The target was the urease accessory protein UreE from Sphingobacterium, possibly a single domain of it.

Target sequence: MIFIEKLPQDLVVQQNEVDFLELEWYEVNRTYLKRKTVLGVPVKIQWTEKLTLQDGQVIYQDEGVSIRIRIKECLCILLTSDSIHTIGKFCYDVGNRHLPIFQVSDQRIAVSYDARLFQALKEKYEDQVVLEEMKLLPNTALKAFGNFI

Starting minibinder sequence: GDDDDDDEEVRRIYRVLQRRILVYAIFYGLLHKYLSDEEIERAFYRFIRYLKRNGVTADSLRDLENPENRERFKSLLETFLEEAIEEAERRR

In silico complex, binder last:
Amino acid sequence: MIFIEKLPQDLVVQQNEVDFLELEWYEVNRTYLKRKTVLGVPVKIQWTEKLTLQDGQVIYQDEGVSIRIRIKECLCILLTSDSIHTIGKFCYDVGNRHLPIFQVSDQRIAVSYDARLFQALKEKYEDQVVLEEMKLLPNTALKAFGNFI
Amino acid sequence: GDDDDDDEEVRRIYRVLQRRILVYAIFYGLLHKYLSDEEIERAFYRFIRYLKRNGVTADSLRDLENPENRERFKSLLETFLEEAIEEAERRR
């Protein structure tokens, strides 16, 4: 059992095996996790401070193994548009539901799948809204920077 | 020319706001009760030019962790939206 309370301070050049701890997108800010890595290594995480884990982030390193986060793909509702108005309106429509919104690119917005939400958005946005399997990455999540309200 | 330089800074501001899409969401949320989608889009382009005239640059919008940049942007946004709503209400 590997016990982890904080991120490695000084990363060294990896010379041995790379292992992964797979997380769902919604698990990246949990303070406690207990699960096995891809290679079957049992890991217990108890962070001493609030962290948001990123895809590929090294959470453990010794001379034998380096363990990295791997965020799993999930089914997503994806809006694609070249119109800032359409994208902004979509974000307004979704924002009232307390769901994280991910801006994948200048033209692509993703939220995790919900059947009722998808039905409503598909009716309004038609072929601009599709379902796609993808990683919802924390560094693409929209946040109210500067607290404009 | 000077017009080309002004248009280029407007385009740079637009591209920053594409990545700050929640600004547009706020803009839409306050104006959609008063204005059509086309009118809101035109108002947003006027807002970008308004920002430029008042000394806002794309660089300053990229750095809203700076309190001066944030407060200037917030003040200009609030003033613009208030005036737009007042104008729309006078037309009713």
């Amino acid at each position: 059992m590997i016990f982890i309370e904080k991120l490695p301070q000084d990363l060294v050049v990896q010379q041995n095996e790379v292992d992964f701890l797979e997380l769902e997108w919604y698990e990246v800010n949990r303070t406690y996790l207990k699960r096995k890595t891809v290679l079957g290594v049992p890991v217990k995480i108890q962070w001493t401070e609030k962290l948001t884990l990123q895809d590929g982030q090294v959470i453990y390193q010794d001379e034998g193994v380096s363990i990295r986060i791997r965020i799993k793909e999930c089914l997503c509702i994806l809006l694609t548009s070249d119109s800032i108005h359409t994208i902004g309106k979509f974000c307004y429509d979704v924002g009232n539901r307390h769901l994280p919104i991910f801006q994948v690119s200048d033209q692509r917005i993703a939220v995790s799948y919900d059947a009722r939400l998808f039905q409503a958005l598909k009716e309004k946005y038609e072929d601009q809204v599709v379902l796609e399997e993808m990683k919802l990455l924390p560094n693409t999540a929209l946040k109210a920077f500067g607290n404009f309200i | 020319g000077d017009d080309d330089d002004d248009d280029e800074e407007v385009r740079r501001i637009y591209r920053v706001l594409q990545r700050r899409i929640l600004v547009y969401a706020i803009f839409y949320g306050l104006l959609h009760k008063y204005l059509s989608d086309e009118e809101i889009e035109r108002a947003f382009y006027r807002f970008i030019r308004y920002l430029k005239r008042n000394g806002v640059t794309a660089d300053s919008l990229r750095d809203l962790e700076n309190p001066e940049n944030r407060e200037r942007f917030k003040s200009l946004l609030e003033t613009f939206l208030e005036e737009a709503i007042e104008e729309a209400e006078r037309r009713r």

Binding was never measured: every structure and outcome described here was predicted computationally.

The first round changed the binder's leucine 22 to lysine, tyrosine 28 to histidine and arginine 70 to histidine. In helix 2, Leu22 had rested on the target's Leu142 and Tyr28 on its His85, Lys89 and Tyr92, while Arg70, in helix 5, had no stable contact. The variant seemed, by prediction, to bind far less strongly than the starting design, which remained the incumbent. It could not be placed reliably on the target. Putting a charge against Leu142 may have contributed, though the replacements were not separated here.

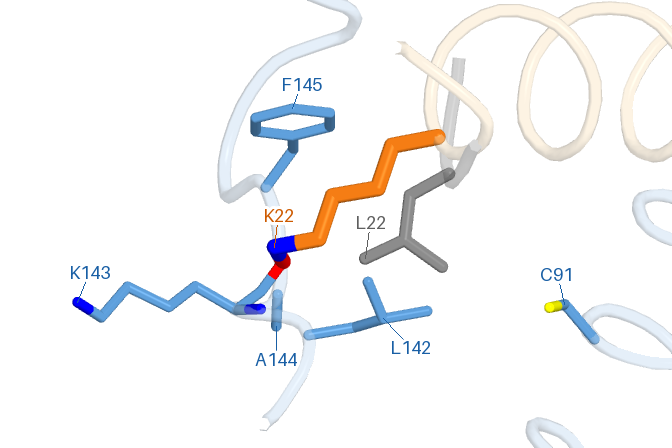
Leucine 22 to lysine near the target's Leu142 and Phe145, with the old side chain gray, the new one orange and target residues blue. Only one of the repeated predictions is pictured each time, with dashes for its possible hydrogen bonds; some don't hold up in repeat predictions, and the text doesn't count them.

The second round changed glutamine 18 to phenylalanine in helix 1, where the binder had made a backbone hydrogen bond to the target's Gln103. The modelled interface was less stable, and the replacement was discarded. The ring lay against the target's Ile84, Ile87 and Asp106, but the hydrogen bond vanished, as did the contact of the binder's Ile21 with Gln103. These losses perhaps outweighed the new packing.

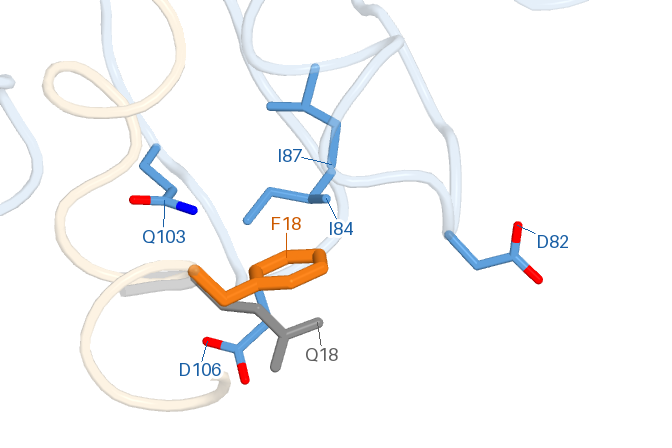
Glutamine 18 to phenylalanine, with the target's Ile84, Ile87, Gln103 and Asp106.

Next came arginine 20 to tyrosine, at a loop position that had only grazed the target's Phe145. Predicted recognition was much poorer, and the incumbent stayed. No dependable binding mode emerged, which so faint an original contact did not explain.

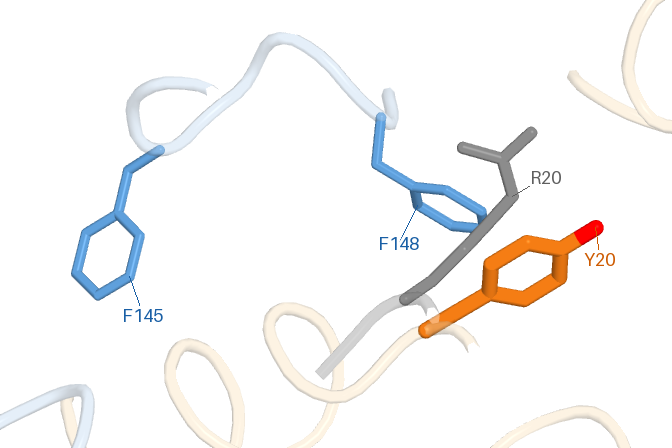
Arginine 20 to tyrosine, with the target's Phe145 and Phe148.

The fourth round made tyrosine 28 to histidine alone, altering the ring that spanned the target's His85, Lys89 and Tyr92. The variant was dropped, as its computed binding was far worse. Its placement was uncertain, suggesting that a smaller, more polar ring could not cover this patch. This replacement alone could have accounted for the first round's result.

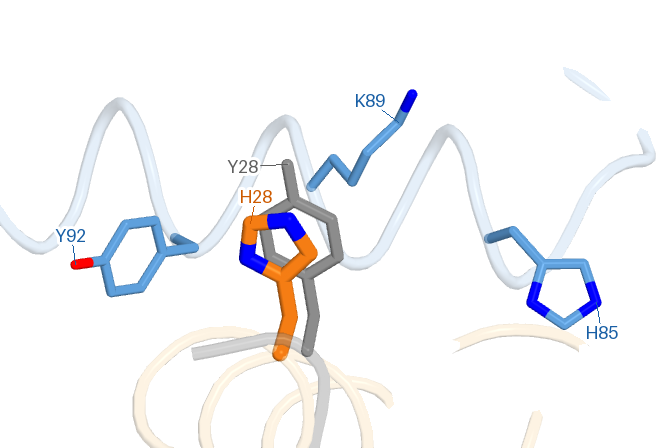
Tyrosine 28 to histidine, with the target's His85, Lys89 and Tyr92.

In helix 3, isoleucine 40 to histidine altered a residue that had just brushed the target's His85. This was predicted to weaken binding greatly and was rejected. The complex was poorly defined, possibly because the isoleucine had supported the binder's own fold.

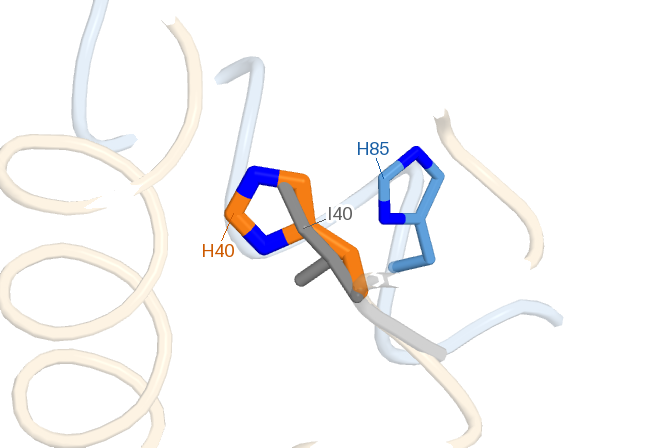
Isoleucine 40 to histidine, with the target's His85.

The sixth round combined leucine 17 to alanine, glutamine 18 to histidine and glycine 29 to proline. Leu17 and Gly29 had lightly touched the target's Ile84 and Tyr92, respectively, and Gln18 had made the backbone bond to its Gln103. The variant appeared in the model to bind far less strongly than the incumbent and was set aside. No reliable arrangement was found. Proline could have distorted helix 2, although its effect was not isolated.

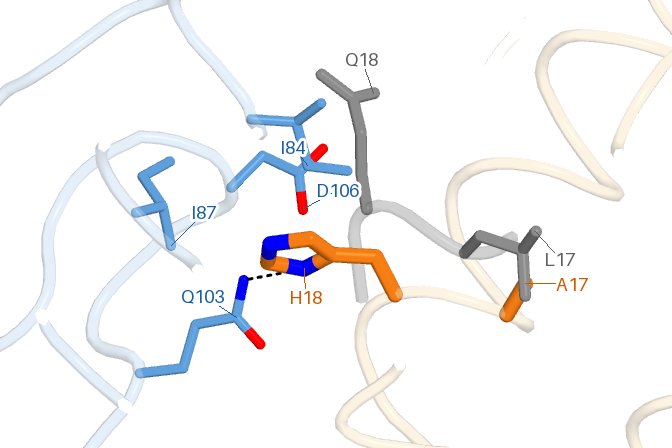
Glutamine 18 to histidine and leucine 17 to alanine, with the target's Ile84, Ile87, Gln103 and Asp106.

The seventh round brought leucine 22 to isoleucine, tyrosine 28 to leucine and lysine 74 to histidine. Leu22 had contacted the target's Leu142, Tyr28 its patch around Lys89, and Lys74, marginally, its Phe148 and Ile149. The predicted interface was much less stable, so none was retained. With no trustworthy complex to inspect, loss of the tyrosine was a plausible but unproven cause.

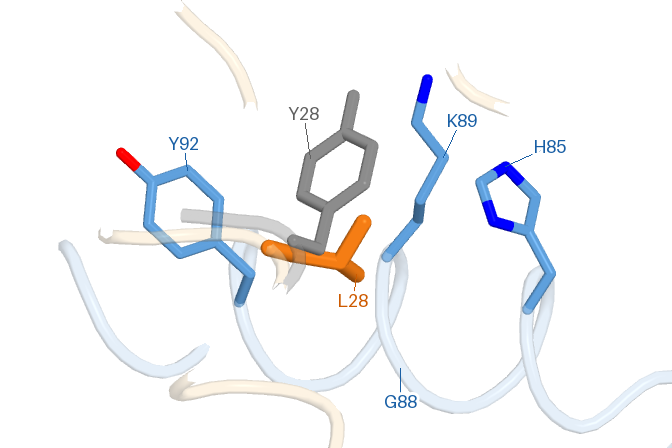
Tyrosine 28 to leucine, with the target's His85, Gly88, Lys89 and Tyr92.

Aspartate 37 to glutamate lengthened a helix 3 side chain that had packed against and hydrogen-bonded to the target's His85 while forming a salt bridge with its Lys89. Modelled recognition was far poorer, and aspartate was kept. The binder had no well-defined position on the target. Since the charge was conserved, the shorter reach of aspartate probably suited these partners.

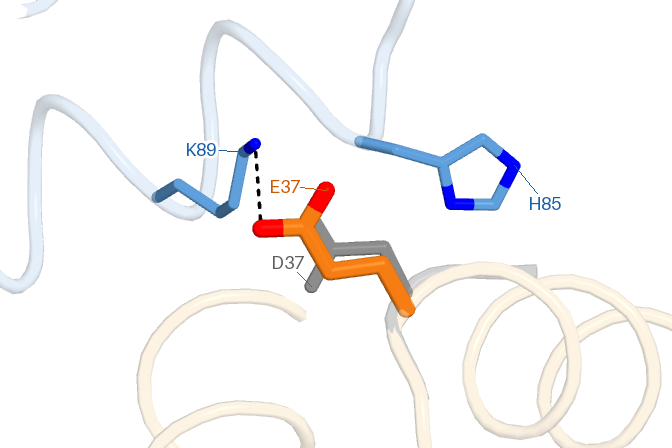
Aspartate 37 to glutamate, with the target's His85 and Lys89.

Arginine 19 to glutamine neutralized a helix 1 residue that had lain against the target's Ser105 and Asp106, forming a salt bridge with the latter. The variant was dropped for much worse predicted binding. Glutamine only skimmed Asp106, and the binder's Gln18 and Ile21 lost their contacts with the target's Gln103. The positive charge may have helped hold this region in place.

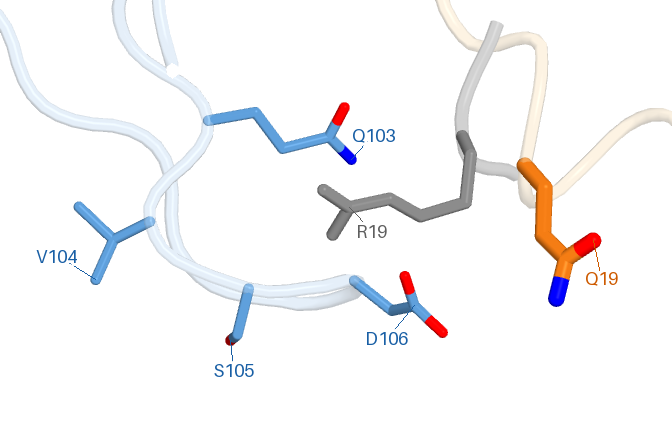
Arginine 19 to glutamine, with the target's Gln103, Ser105 and Asp106.

The tenth round tested tyrosine 14 to isoleucine, at a helix 1 position resting on the target's Ile84. It was predicted to weaken binding and was not adopted. Isoleucine scarcely reached Ile84, and although the binder's Phe44 gained contact with the target's His85, its Ile21, Tyr24 and Tyr28 lost contact with Gln103, Ile84 and His85, respectively. Hydrophobicity without the ring's reach was apparently insufficient.

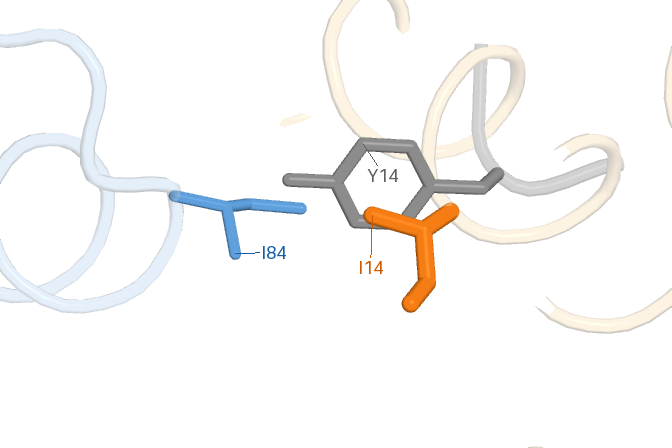
Tyrosine 14 to isoleucine, with the target's Ile84.

The eleventh round joined glutamine 18 to phenylalanine, arginine 19 to lysine and histidine 32 to valine. The original residues had bonded to the target's Gln103, Asp106 and Tyr92, respectively. The variant was expected to bind less strongly than the incumbent, which stood. Phe18 packed as in the second round, Lys19 made only glancing contacts, Val32 made no lasting one, and Ile21 again left the target's Gln103. The lost polar bonds offered a likely, though collective, explanation.

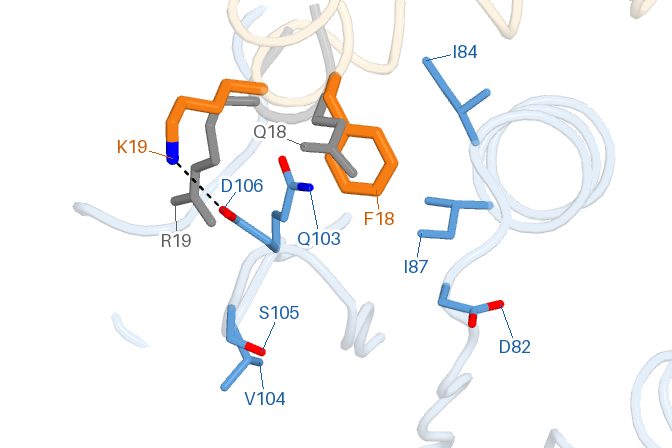
Glutamine 18 to phenylalanine and arginine 19 to lysine, with the target's Ile84, Ile87, Gln103 and Asp106.

Leucine 17 to phenylalanine enlarged a helix 1 residue that had grazed the target's Ile84. The modelled interface was more stable, and this variant became the incumbent. Phe17 still only grazed Ile84, while the binder's Arg70 gained contact with the target's Ile149 and its Ile21 lost contact with Gln103. The contacts gave no clear explanation; the ring may have acted through packing within the binder.

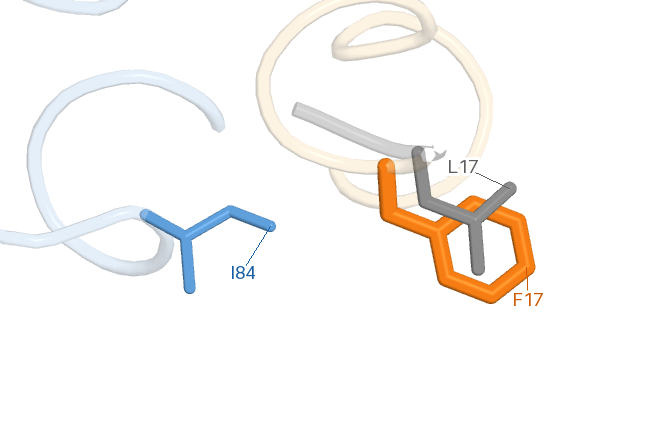
Leucine 17 to phenylalanine, with the target's Ile84.

On this background, alanine 25 to asparagine altered a helix 2 residue that had nestled against the target's Cys91 and Tyr92. Predicted recognition was far poorer, so alanine stayed. Asparagine touched the target's Tyr92 and Phe145 but not Cys91. The binder's Tyr14 gained a hydrogen bond to the backbone of Ile84, while its Asp37 lost the one to His85. A larger, polar group probably fitted this close approach badly.

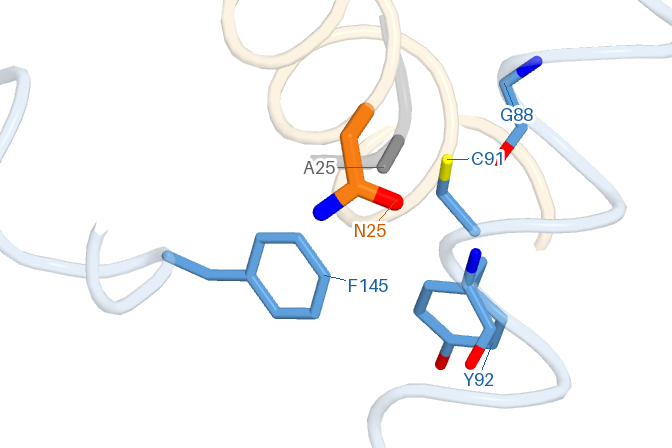
Alanine 25 to asparagine, with the target's Gly88, Cys91, Tyr92 and Phe145.

The fourteenth round combined glutamine 18 to phenylalanine, isoleucine 21 to proline and isoleucine 26 to aspartate. Gln18 had engaged the target's Gln103 and Asp106, Ile21 its Ile84, Ile87, Gly88 and Leu142, and Ile26 its Phe145. The variant was kept as the new incumbent, with better predicted binding. Phe18 packed against the target's Asp82, Ile84, Ile87 and Asp106, this time preserving the backbone bond to Gln103. Pro21 met Ile87, Cys91, Gln103 and Leu142, and Asp26 had no stable partner. Proline is often tolerated at the start of a helix, as here, and may have made room for the ring, but no replacement could be credited individually.

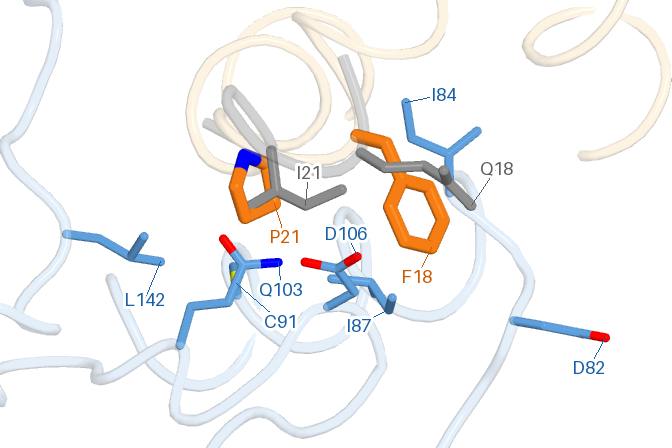
Isoleucine 21 to proline and glutamine 18 to phenylalanine, with the target's Ile84, Ile87, Cys91, Gln103 and Leu142.

Arginine 19 to lysine was then tried alone, the arginine by now only brushing the target's Gln103 and Asp106. It was predicted to leave binding about the same, and the incumbent was retained. Lysine formed a salt bridge with Asp106, and the binder's Phe18 gained the target's Ser83, but Phe18 lost Asp106 and the binder's Phe44 lost Ile84. The gains and losses plausibly cancelled.

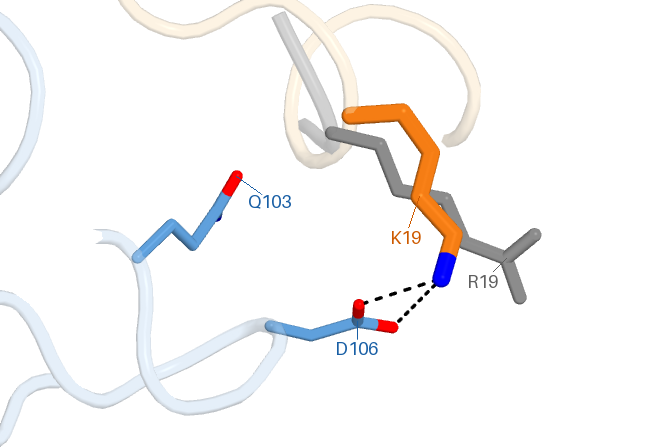
Arginine 19 to lysine, with the target's Gln103 and Asp106.

Leucine 77 to methionine changed a helix 5 residue without persistent target contact. The variant seemed in the model to bind about as strongly as the incumbent and was not carried forward. Methionine also stayed clear of the target, as might be expected of a conservative exchange outside the interface.

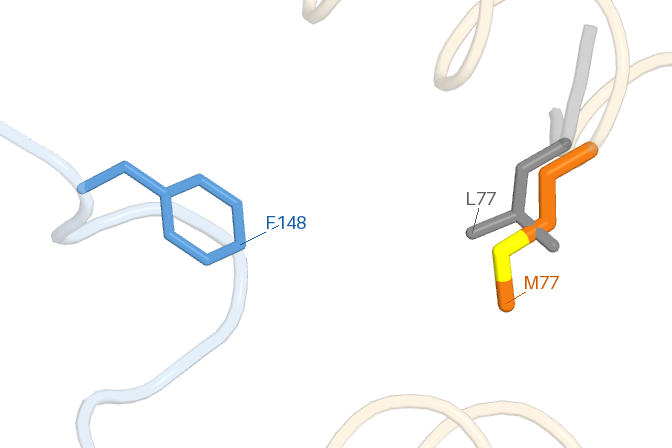
Leucine 77 to methionine, with the target's Phe148.

The seventeenth round changed tyrosine 28 to arginine, leucine 64 to tyrosine and leucine 81 to lysine. Tyr28 had covered the target's His85, Lys89 and Tyr92, the loop residue Leu64 had touched its Phe145, and Leu81 had no steady partner. The computed interface was much less stable, and all were rejected. Arg28 lost His85 and came close to the target's similarly charged Lys124, Tyr64 still met Phe145, and Lys81 remained unengaged. The binder's Phe44 gained His85, but its Phe18 lost Ile87 and the bond to Gln103, and its Leu22 lost Cys91. Charge repulsion may have contributed, though it was not tested separately.

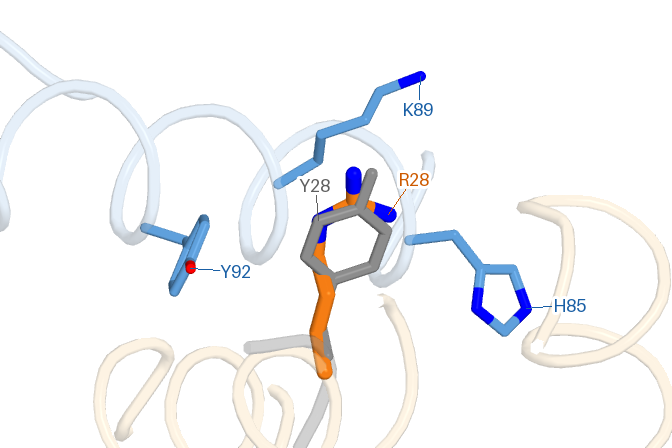
Tyrosine 28 to arginine, with the target's His85, Lys89 and Tyr92.

The best design was therefore that of the fourteenth round, carrying leucine 17 to phenylalanine, glutamine 18 to phenylalanine, isoleucine 21 to proline and isoleucine 26 to aspartate. Its interface was confidently modelled, and its predicted binding was far better than that of the starting design.

Final sequence: GDDDDDDEEVRRIYRVFFRRPLVYADFYGLLHKYLSDEEIERAFYRFIRYLKRNGVTADSLRDLENPENRERFKSLLETFLEEAIEEAERRR

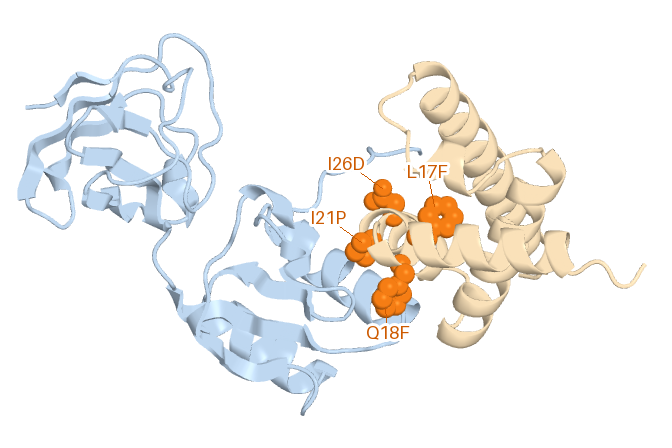
The final complex, with the target pale blue, the binder pale orange and side chains differing from the start as orange spheres.

Overall, the predictions favored a binder that covered the target's helix from Ile84 to Tyr92 with aromatic and compact nonpolar side chains. The binder's Tyr14, Phe18, Tyr24 and Phe44 surrounded Ile84, and its Pro21, Leu22 and small Ala25 met Cys91, with Phe18 favored only in the company of Phe17, Pro21 and Asp26. Its Leu64, Phe73 and Lys74 lay against the target's Phe145. Around the target's His85, Lys89 and Tyr92, the preferred binder residues were tyrosine at 28 and the short, acidic aspartate at 37, supported by hydrogen bonds from Tyr24 and His32. Either arginine or lysine served at binder position 19, near the target's Asp106. The predictions argued against neutralizing that position, shrinking Tyr14, replacing Tyr28, lengthening Asp37 or putting a larger polar residue at 25, and they showed that even the binder's lightly contacting Arg20 and Ile40 could not be assumed free to vary.